The starting design is an antibody Fv that sits against a largely helical stretch of its target, a Sel1 repeat family protein from Pseudomonas.

Target: MRVAEWLLDSPRLSDSHNAKHLAGRLLKQPAREGVVAAQSRLGQLMCRECGNARDRRIGQDLLRSAARAGDRRAQQELGLIDD

Starting design: VH: QVQLVQSGAEVKKPGSSVKVSCKASGGFYDDDLISWVRQAPGQGLEWMGWILPHYNIINYAQKFQGRVIITADESSNTAYMELNSLKSEDTAVYYCAKIEFYYDYSRGGGPVPFFGIWGQGTMVTVSS VL: DIVLTQTPLSLPVSLGDQASISCRSSQSLVNSYGNNFLHWYLQKPGQSPKLLIYKASSRASGVPDRFSGSGSGTDFTLKISRVEAEDLGVYFCSQTYNPFALTFGAGTKLELK

This is the structural model for those sequences.
């Protein structure tokens, strides 16, 4: 989690393909284990960076799971953003 | 408390390779991040790269890309740095260090990493 | 890469003096949450570097309060209010803002006049 957050939360690196790819690799196991923050971050990555509908669907399912657990990031992503 | 213990000093000829080891006395936890940093005599510090041993995820500094190989063996709790095609300017003390993270929970910011625990250093001398 | 420029490179002092060391970054090191990814280390002769200050101004455990860090963004300062003999050595600033290119300042040697 902490290394993935370091890779993603730097404003300069938030658009880096390499940073997002490495963060995605690091988030898979925590998300599988039910870590809500990992499900939220991985779900967001998959929905925003998806190359196909399968990845988008998996990302949405991760976001829904995190949102039901009370994660505010996932709730915002799902509908969700007040502009 | 984790300690990082490095292999002993080495004398190498130009064109050869060196492999320095770094053993973590408490082992590697899932998100432990081991970095390699060198210091030529009388000079400053240069970051060489880092590894996440548990995930085998590695990142190299651009200057060393193609000459450095960083690995880890979780079963022996040891990280390794191998530097190839040695030149006299590669004469330096080579350190391993564990990256530690601070999280400011009250501000909600992400983690802030820094070099926390350092190995004792390994002198590598490259001479004819 | 993010360049860290330390001044001075050599700082001769008498024991009991105040000392001030500057680190200037070529890019901002503060994130949107206000956290500075700038850290200070002391390397005594023959030893590994040791953390003094992390996040620009937070003292590491066991570091005396005569050490203080300040600054944000691009300009940072380490101050020693009253130099003691065990404070002699080389001081480095370090940034961890870029996970793919960690860099250090060139160092400031604190030495007796």
């Amino acid at each position: 989690m902490r290394v993935a957050e370091w890779l993603l939360d730097s404003p300069r690196l938030s658009d880096s393909h390499n940073a997002k790819h490495l963060a995605g690799r690091l988030l898979k196991q925590p998300a599988r284990e039910g870590v809500v923050a990992a499900q939220s971050r991985l779900g967001q990555l998959m929905c925003r960076e998806c190359g196909n509908a399968r990845d988008r669907r998996i990302g949405q399912d991760l976001l829904r799971s995190a949102a039901r657990a009370g994660d505010r990031r996932a709730q915002q992503e799902l509908g969700l953003i007040d502009d | 408390q984790v300690q990082l213990v490095q292999s002993g000093a080495e004398v190498k000829k130009p064109g050869s390779s060196v492999k320095v080891s770094c053993k973590a006395s408490g082992g590697f936890y899932d998100d432990d991040l081991i970095s390699w940093v060198r210091q030529a005599p009388g000079q400053g510090l240069e970051w060489m790269g880092w590894i996440l041993p548990h995930y085998n995820i590695i990142n190299y500094a651009q200057k060393f890309q193609g000459r450095v190989i960083i690995t880890a063996d979780e079963s022996s709790n040891t990280a390794y740095m191998e530097l190839n095609s040695l030149k006299s300017e590669d004469t330096a003390v080579y350190y391993c260090a564990k990256i530690e993270f601070y999280y400011d929970y009250s501000r909600g910011g992400g983690p802030v990493p820094f070099f926390g625990i350092w190995g004792q250093g390994t002198m590598v001398t490259v001479s004819s | 890469d993010i360049v860290l420029t330390q001044t001075p490179l050599s700082l001769p002092v008498s024991l009991g003096d105040q000392a001030s060391i500057s680190c200037r970054s070529s890019q901002s090191l503060v994130n949107s949450y206000g956290n500075n990814f700038l850290h200070w280390y002391l390397q005594k002769p023959g030893q590994s570097p040791k953390l003094l200050i992390y996040k620009a101004s937070s003292r590491a455990s066991g570091v005396p309060d005569r050490f203080s860090g300040s600054g944000s963004g691009t300009d940072f300062t380490l101050k020693i209010s009253r130099v003691e003999a065990e404070d002699l050595g080389v001081y480095f600033c370090s940034q961890t803002y870029n996970p793919f290119a960690l860099t250090f300042g060139a160092g400031t040697k604190l030495e007796l006049k």

Every structure and outcome here is computed, and none is measured at the bench. H: and L: mark the binder's heavy and light chains, each numbered sequentially, and target residues have no prefix.

The heavy chain covers R2, V3, E5, R25 and L26. The light chain reaches L7, the loop around P11 and R12, and N18, A19 and L22. The two chains meet at W6.

## Design 1

With I to W at position H:57 and F to Y at position H:101, predicted affinity decreases relative to the parent sequence, meaning the best design so far. H:I57 rests against R25 and L26, and H:F101 against R2, V3 and W6. The added bulk or hydroxyl may fit poorly, but the variant has no reliable pose to inspect. Neither mutation is kept.

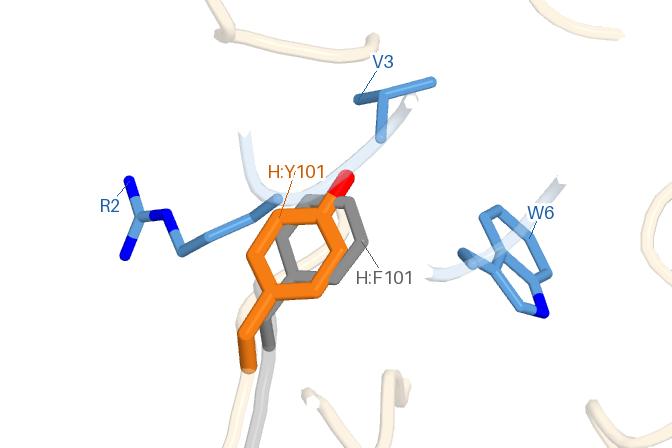
F to Y at position H:101 beside R2, V3 and W6, with the old side chain gray, the new one orange and the target's residues blue. In every panel, a dashed line is a polar contact in that particular model; the text counts only contacts that most of the models share.

## Design 2

At first pass, N to R at position H:56 with P to L at position H:113 seems to hurt predicted binding badly. H:N56 only grazes R25, while H:P113 lies against W6. Arginine might repel R25, and losing proline might loosen CDR-H3, though the pose is too uncertain to tell. Both are dropped.

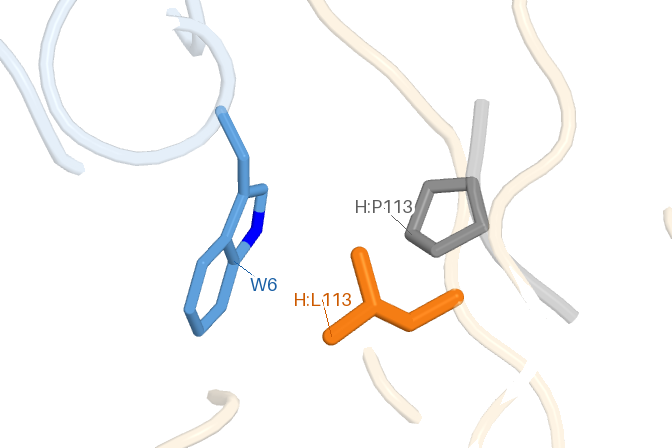
P to L at position H:113, beside W6.

## Design 3

After Y to H at position H:55 and P to L at position H:111, computed affinity turns out lower. H:Y55 covers L26, and H:P111 fits against R2 and E5. Histidine offers less nonpolar surface and leucine frees the backbone, but without a dependable structure either explanation is a guess. The parent sequence stays.

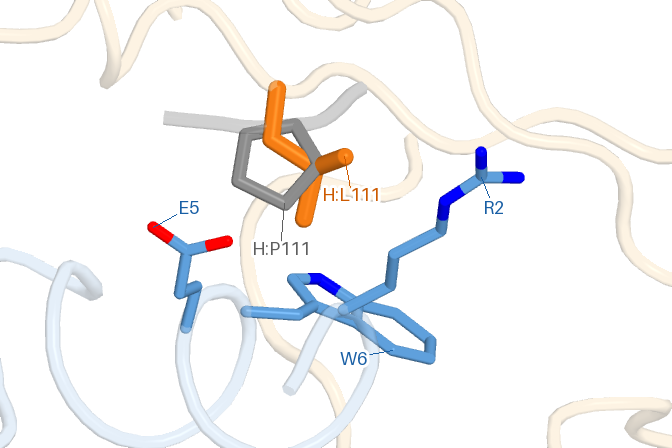
P to L at position H:111, beside R2, E5 and W6.

## Design 4

The variant with N to Y at position H:56 and P to V at position L:99 is predicted to bind less tightly than the parent sequence. H:N56 hardly reaches the target, whereas L:P99 nestles among W6, L7 and L13. Valine may disturb that turn of CDR-L3, although the new contacts are unresolved. Neither mutation carries forward.

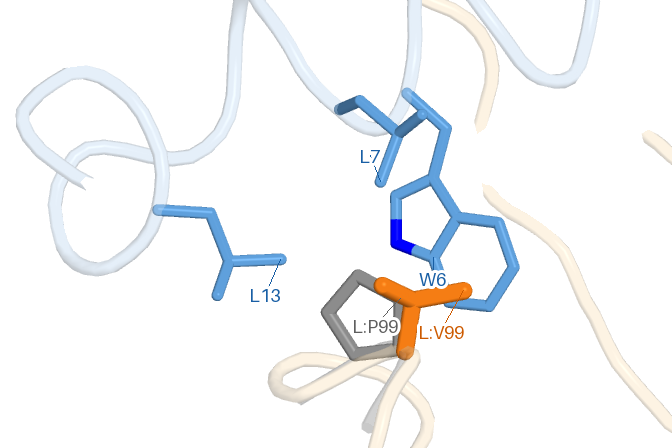
P to V at position L:99, beside W6, L7 and L13.

## Design 5

With F to W at position H:101 and N to H at position L:98, predicted affinity increases. H:W101 meets the same R2, V3 and W6, and its larger ring plausibly covers them better. L:H98 leans on R12, which asparagine only brushes. Elsewhere, H:D31 gains hydrogen bonds to the backbone of M1 and R2, while L:F100 loses N18. Either mutation could be responsible, and both enter the parent sequence.

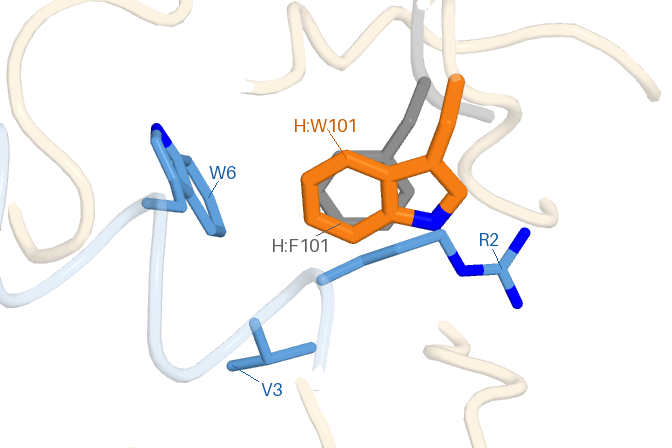
F to W at position H:101, beside R2, V3 and W6.

## Design 6

Y to Q at position H:55 with F to L at position L:100 seems to hurt modelled binding. H:Q55 still touches L26. L:L100 keeps L7 and L13 but loses A19 and L22, suggesting that leucine is too small to span this hydrophobic patch. Despite a new contact between H:W50 and V3, the pair is discarded.

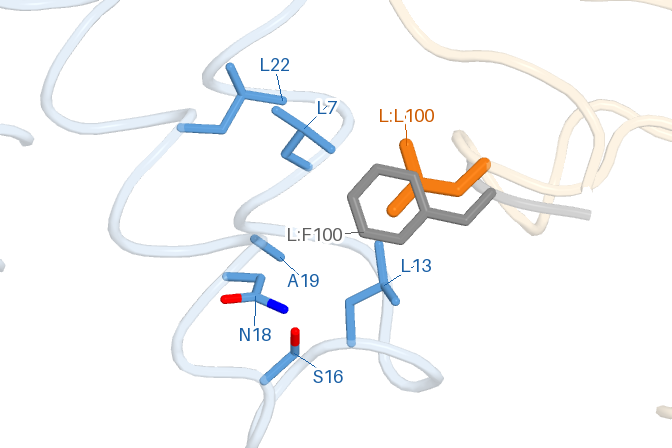
F to L at position L:100, beside L7, L13, A19 and L22.

## Design 7

Following L to M at position H:33 and Y to R at position L:97, predicted affinity turns out higher. H:M33 retains V3 and W6. L:R97 keeps P11 and trades contacts with S10 and R12 for a salt bridge to D9 and a hydrogen bond to its backbone. R12 swaps L:Q27 for a salt bridge with L:D1, and H:D31 loses its hydrogen bonds to the target backbone. Charge pairing is a plausible cause, though methionine may contribute. Both mutations are kept.

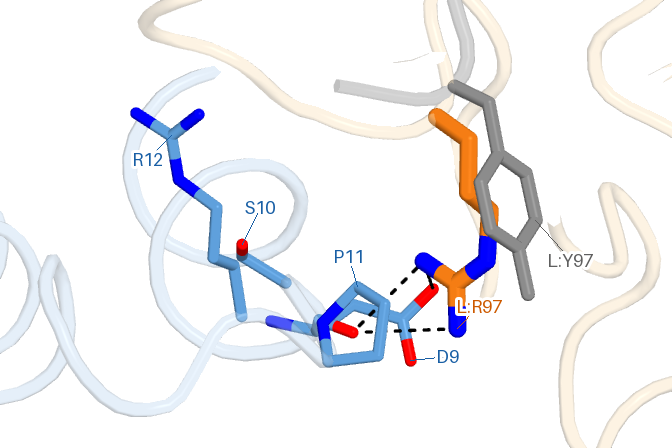
Y to R at position L:97, beside D9, S10, P11 and R12.

## Design 8

With W to L at position H:101 and H to N at position L:98, computed affinity decreases sharply. H:L101 gains a backbone hydrogen bond to R2 but no longer reaches W6. L:N98 gives up histidine's contacts with P11 and R12. The links from H:Y103 to E5 and from L:D1 to R12 also vanish, so the cost may be spread over both chains. The parent sequence stands.

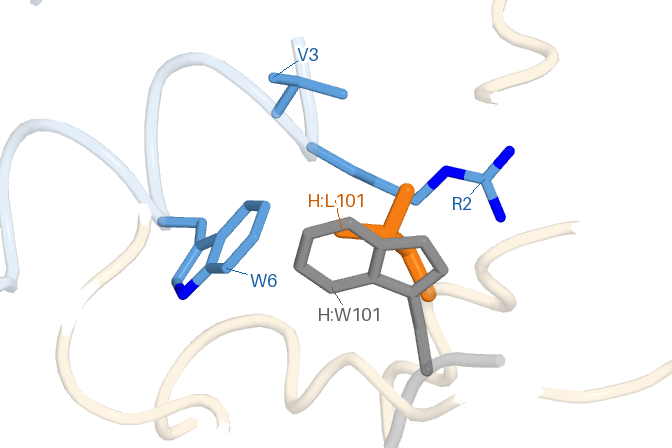
W to L at position H:101, beside R2, V3 and W6.

## Design 9

L to W at position H:52 with F to W at position L:100 appears to hurt predicted binding severely. H:L52 lies against V3 and L26, and L:F100 against L7, D15, N18, A19 and L22. Tryptophan may overfill either site, but no trustworthy pose confirms this. Both mutations are set aside.

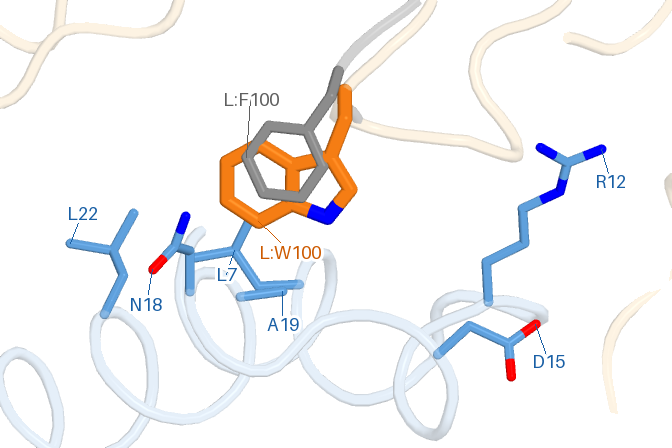
F to W at position L:100, beside L7, D15, N18, A19 and L22.

## Design 10

After Y to W at position H:103 and V to L at position L:30, modelled affinity comes out higher. H:Y103 offers a hydrogen bond to E5, whereas H:W103 spreads across M1, R2 and E5. Position L:30 makes no lasting target contact with either side chain. Broader packing by tryptophan is the likelier explanation, but an indirect effect of leucine cannot be excluded. Both join the parent sequence.

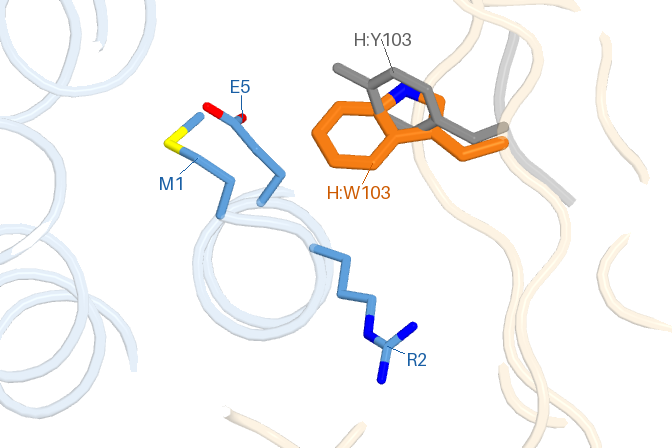
Y to W at position H:103, beside M1, R2 and E5.

## Design 11

With W to F at position H:101 and R to Y at position L:97, both returns to starting residues, predicted affinity falls steeply. H:F101 still meets R2, V3 and W6, but L:Y97 exchanges the D9 interactions for a backbone hydrogen bond to S10. H:W50 loses W6 and L7, and H:P111 loses W6. This suggests that the larger ring, the positive charge or both matter, and the parent sequence retains them.

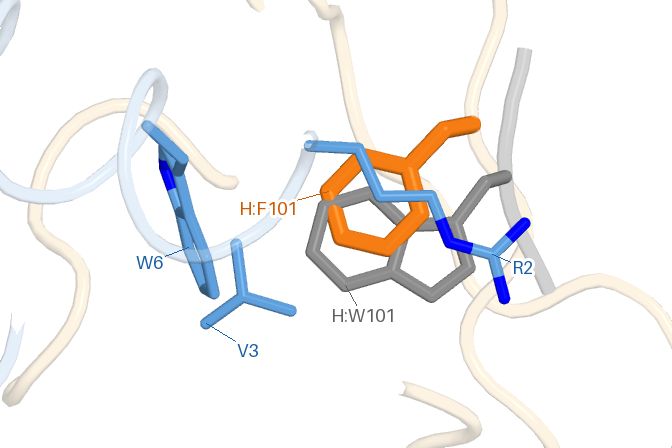
W to F at position H:101, beside R2, V3 and W6.

## Design 12

D to Y at position H:31 with A to W at position L:101 looks very harmful to predicted binding. H:Y31 still lies against R2 but cannot form aspartate's salt bridge, a likely cost. L:W101 only skims R12 and D15, so its bulk adds little contact over alanine. Neither is kept.

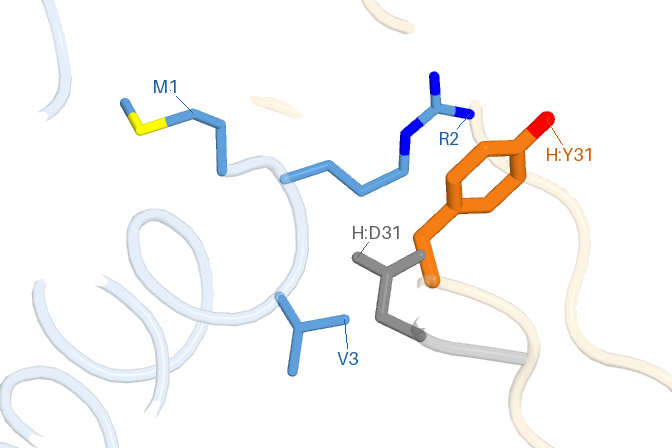
D to Y at position H:31, beside M1, R2 and V3.

## Design 13

Following P to Q at position L:99 and F to L at position L:100, computed affinity turns out much lower. L:Q99 preserves proline's contacts and adds hydrogen bonds to the backbone of W6 and D9. L:L100, however, holds only N18, losing L7, D15, A19 and L22. The new bonds apparently cannot offset the lost ring, the lost rigidity or both. The pair is dropped.

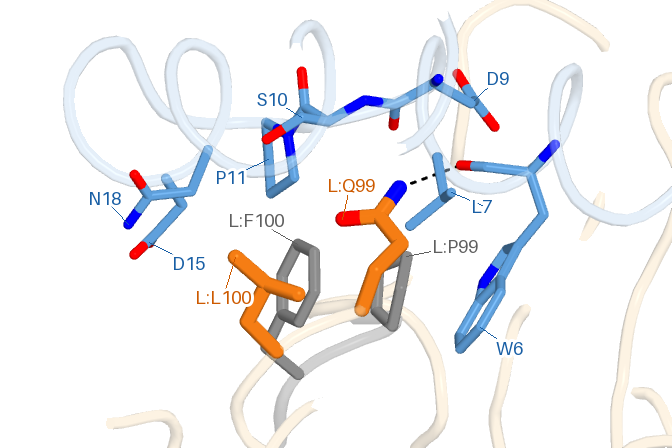
P to Q at position L:99 and F to L at position L:100, beside W6, L7, D9, S10 and N18.

## Design 14

The variant with W to L at position H:101 and A to E at position L:101 is expected to bind less tightly than the parent sequence. Here H:L101 keeps R2, V3 and W6, though it offers less surface. L:E101 forms a salt bridge with R12, but L:D1 and L:H98 lose their hold on that arginine, so the bridge may simply replace existing contacts. Neither mutation is adopted.

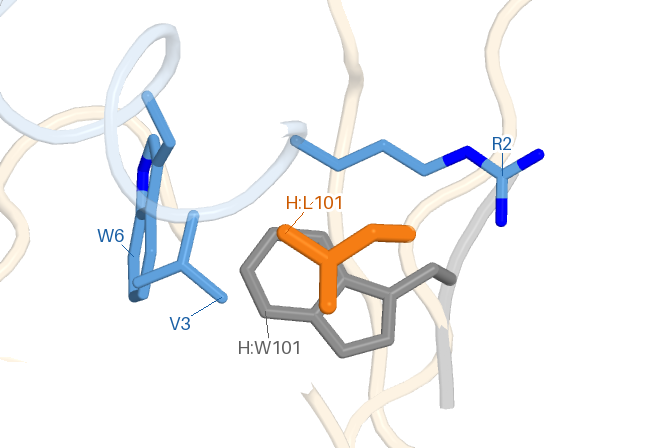
W to L at position H:101, beside R2, V3 and W6.

## Design 15

With I to V at position H:57 and F to Y at position L:100, predicted affinity decreases greatly. The shorter H:V57 keeps L22 but loses R25 and L26. L:Y100 gains a hydrogen bond to the backbone of A19 while losing N18 and L22. Both changes are chemically modest, yet together they seem to thin the packing along this helical face. The parent sequence is unchanged.

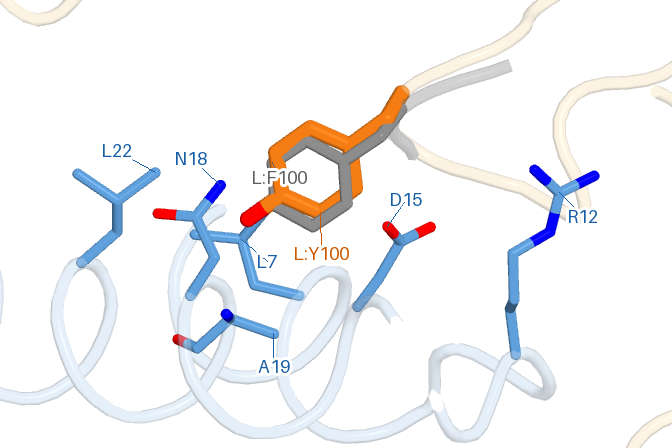
F to Y at position L:100, beside L7, D15, N18, A19 and L22.

## What the predictions favor

Design 10 is the best overall. It is predicted to bind far better than the start, with moderate confidence in its interface. Its new residues are H:M33, H:W101, H:W103, L:L30, L:R97 and L:H98.

Final design: VH: QVQLVQSGAEVKKPGSSVKVSCKASGGFYDDDMISWVRQAPGQGLEWMGWILPHYNIINYAQKFQGRVIITADESSNTAYMELNSLKSEDTAVYYCAKIEWYWDYSRGGGPVPFFGIWGQGTMVTVSS VL: DIVLTQTPLSLPVSLGDQASISCRSSQSLLNSYGNNFLHWYLQKPGQSPKLLIYKASSRASGVPDRFSGSGSGTDFTLKISRVEAEDLGVYFCSQTRHPFALTFGAGTKLELK

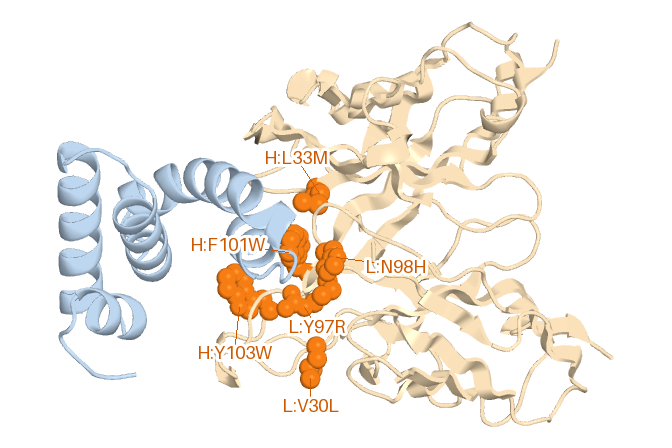
The final complex, with the target pale blue, the binder pale orange and side chains that differ from the start as orange spheres.

Because the mutations come in pairs, preferences at single positions are inferences. The predictions favor a nonpolar enclosure for V3 and W6, built from tryptophan at H:101 together with H:M33, H:W50 and prolines at H:111, H:113 and L:99. Next to it, a broad ring at H:103 covers M1, R2 and E5. The face from A19 to L26 suits phenylalanine at L:100, with H:L52, H:Y55 and H:I57 alongside. Around these patches, the favored charges are complementary: H:D31 and H:D32 at R2, L:R97 at D9, and L:D1 at R12, where L:H98 also rests.

The predictions argue against shrinking H:101, replacing the interface prolines or removing the charges at H:31 and L:97. Every design with leucine, tryptophan or tyrosine at L:100 also fares worse. A new hydrogen bond or salt bridge is no assurance of better predicted binding when existing packing is lost along with it.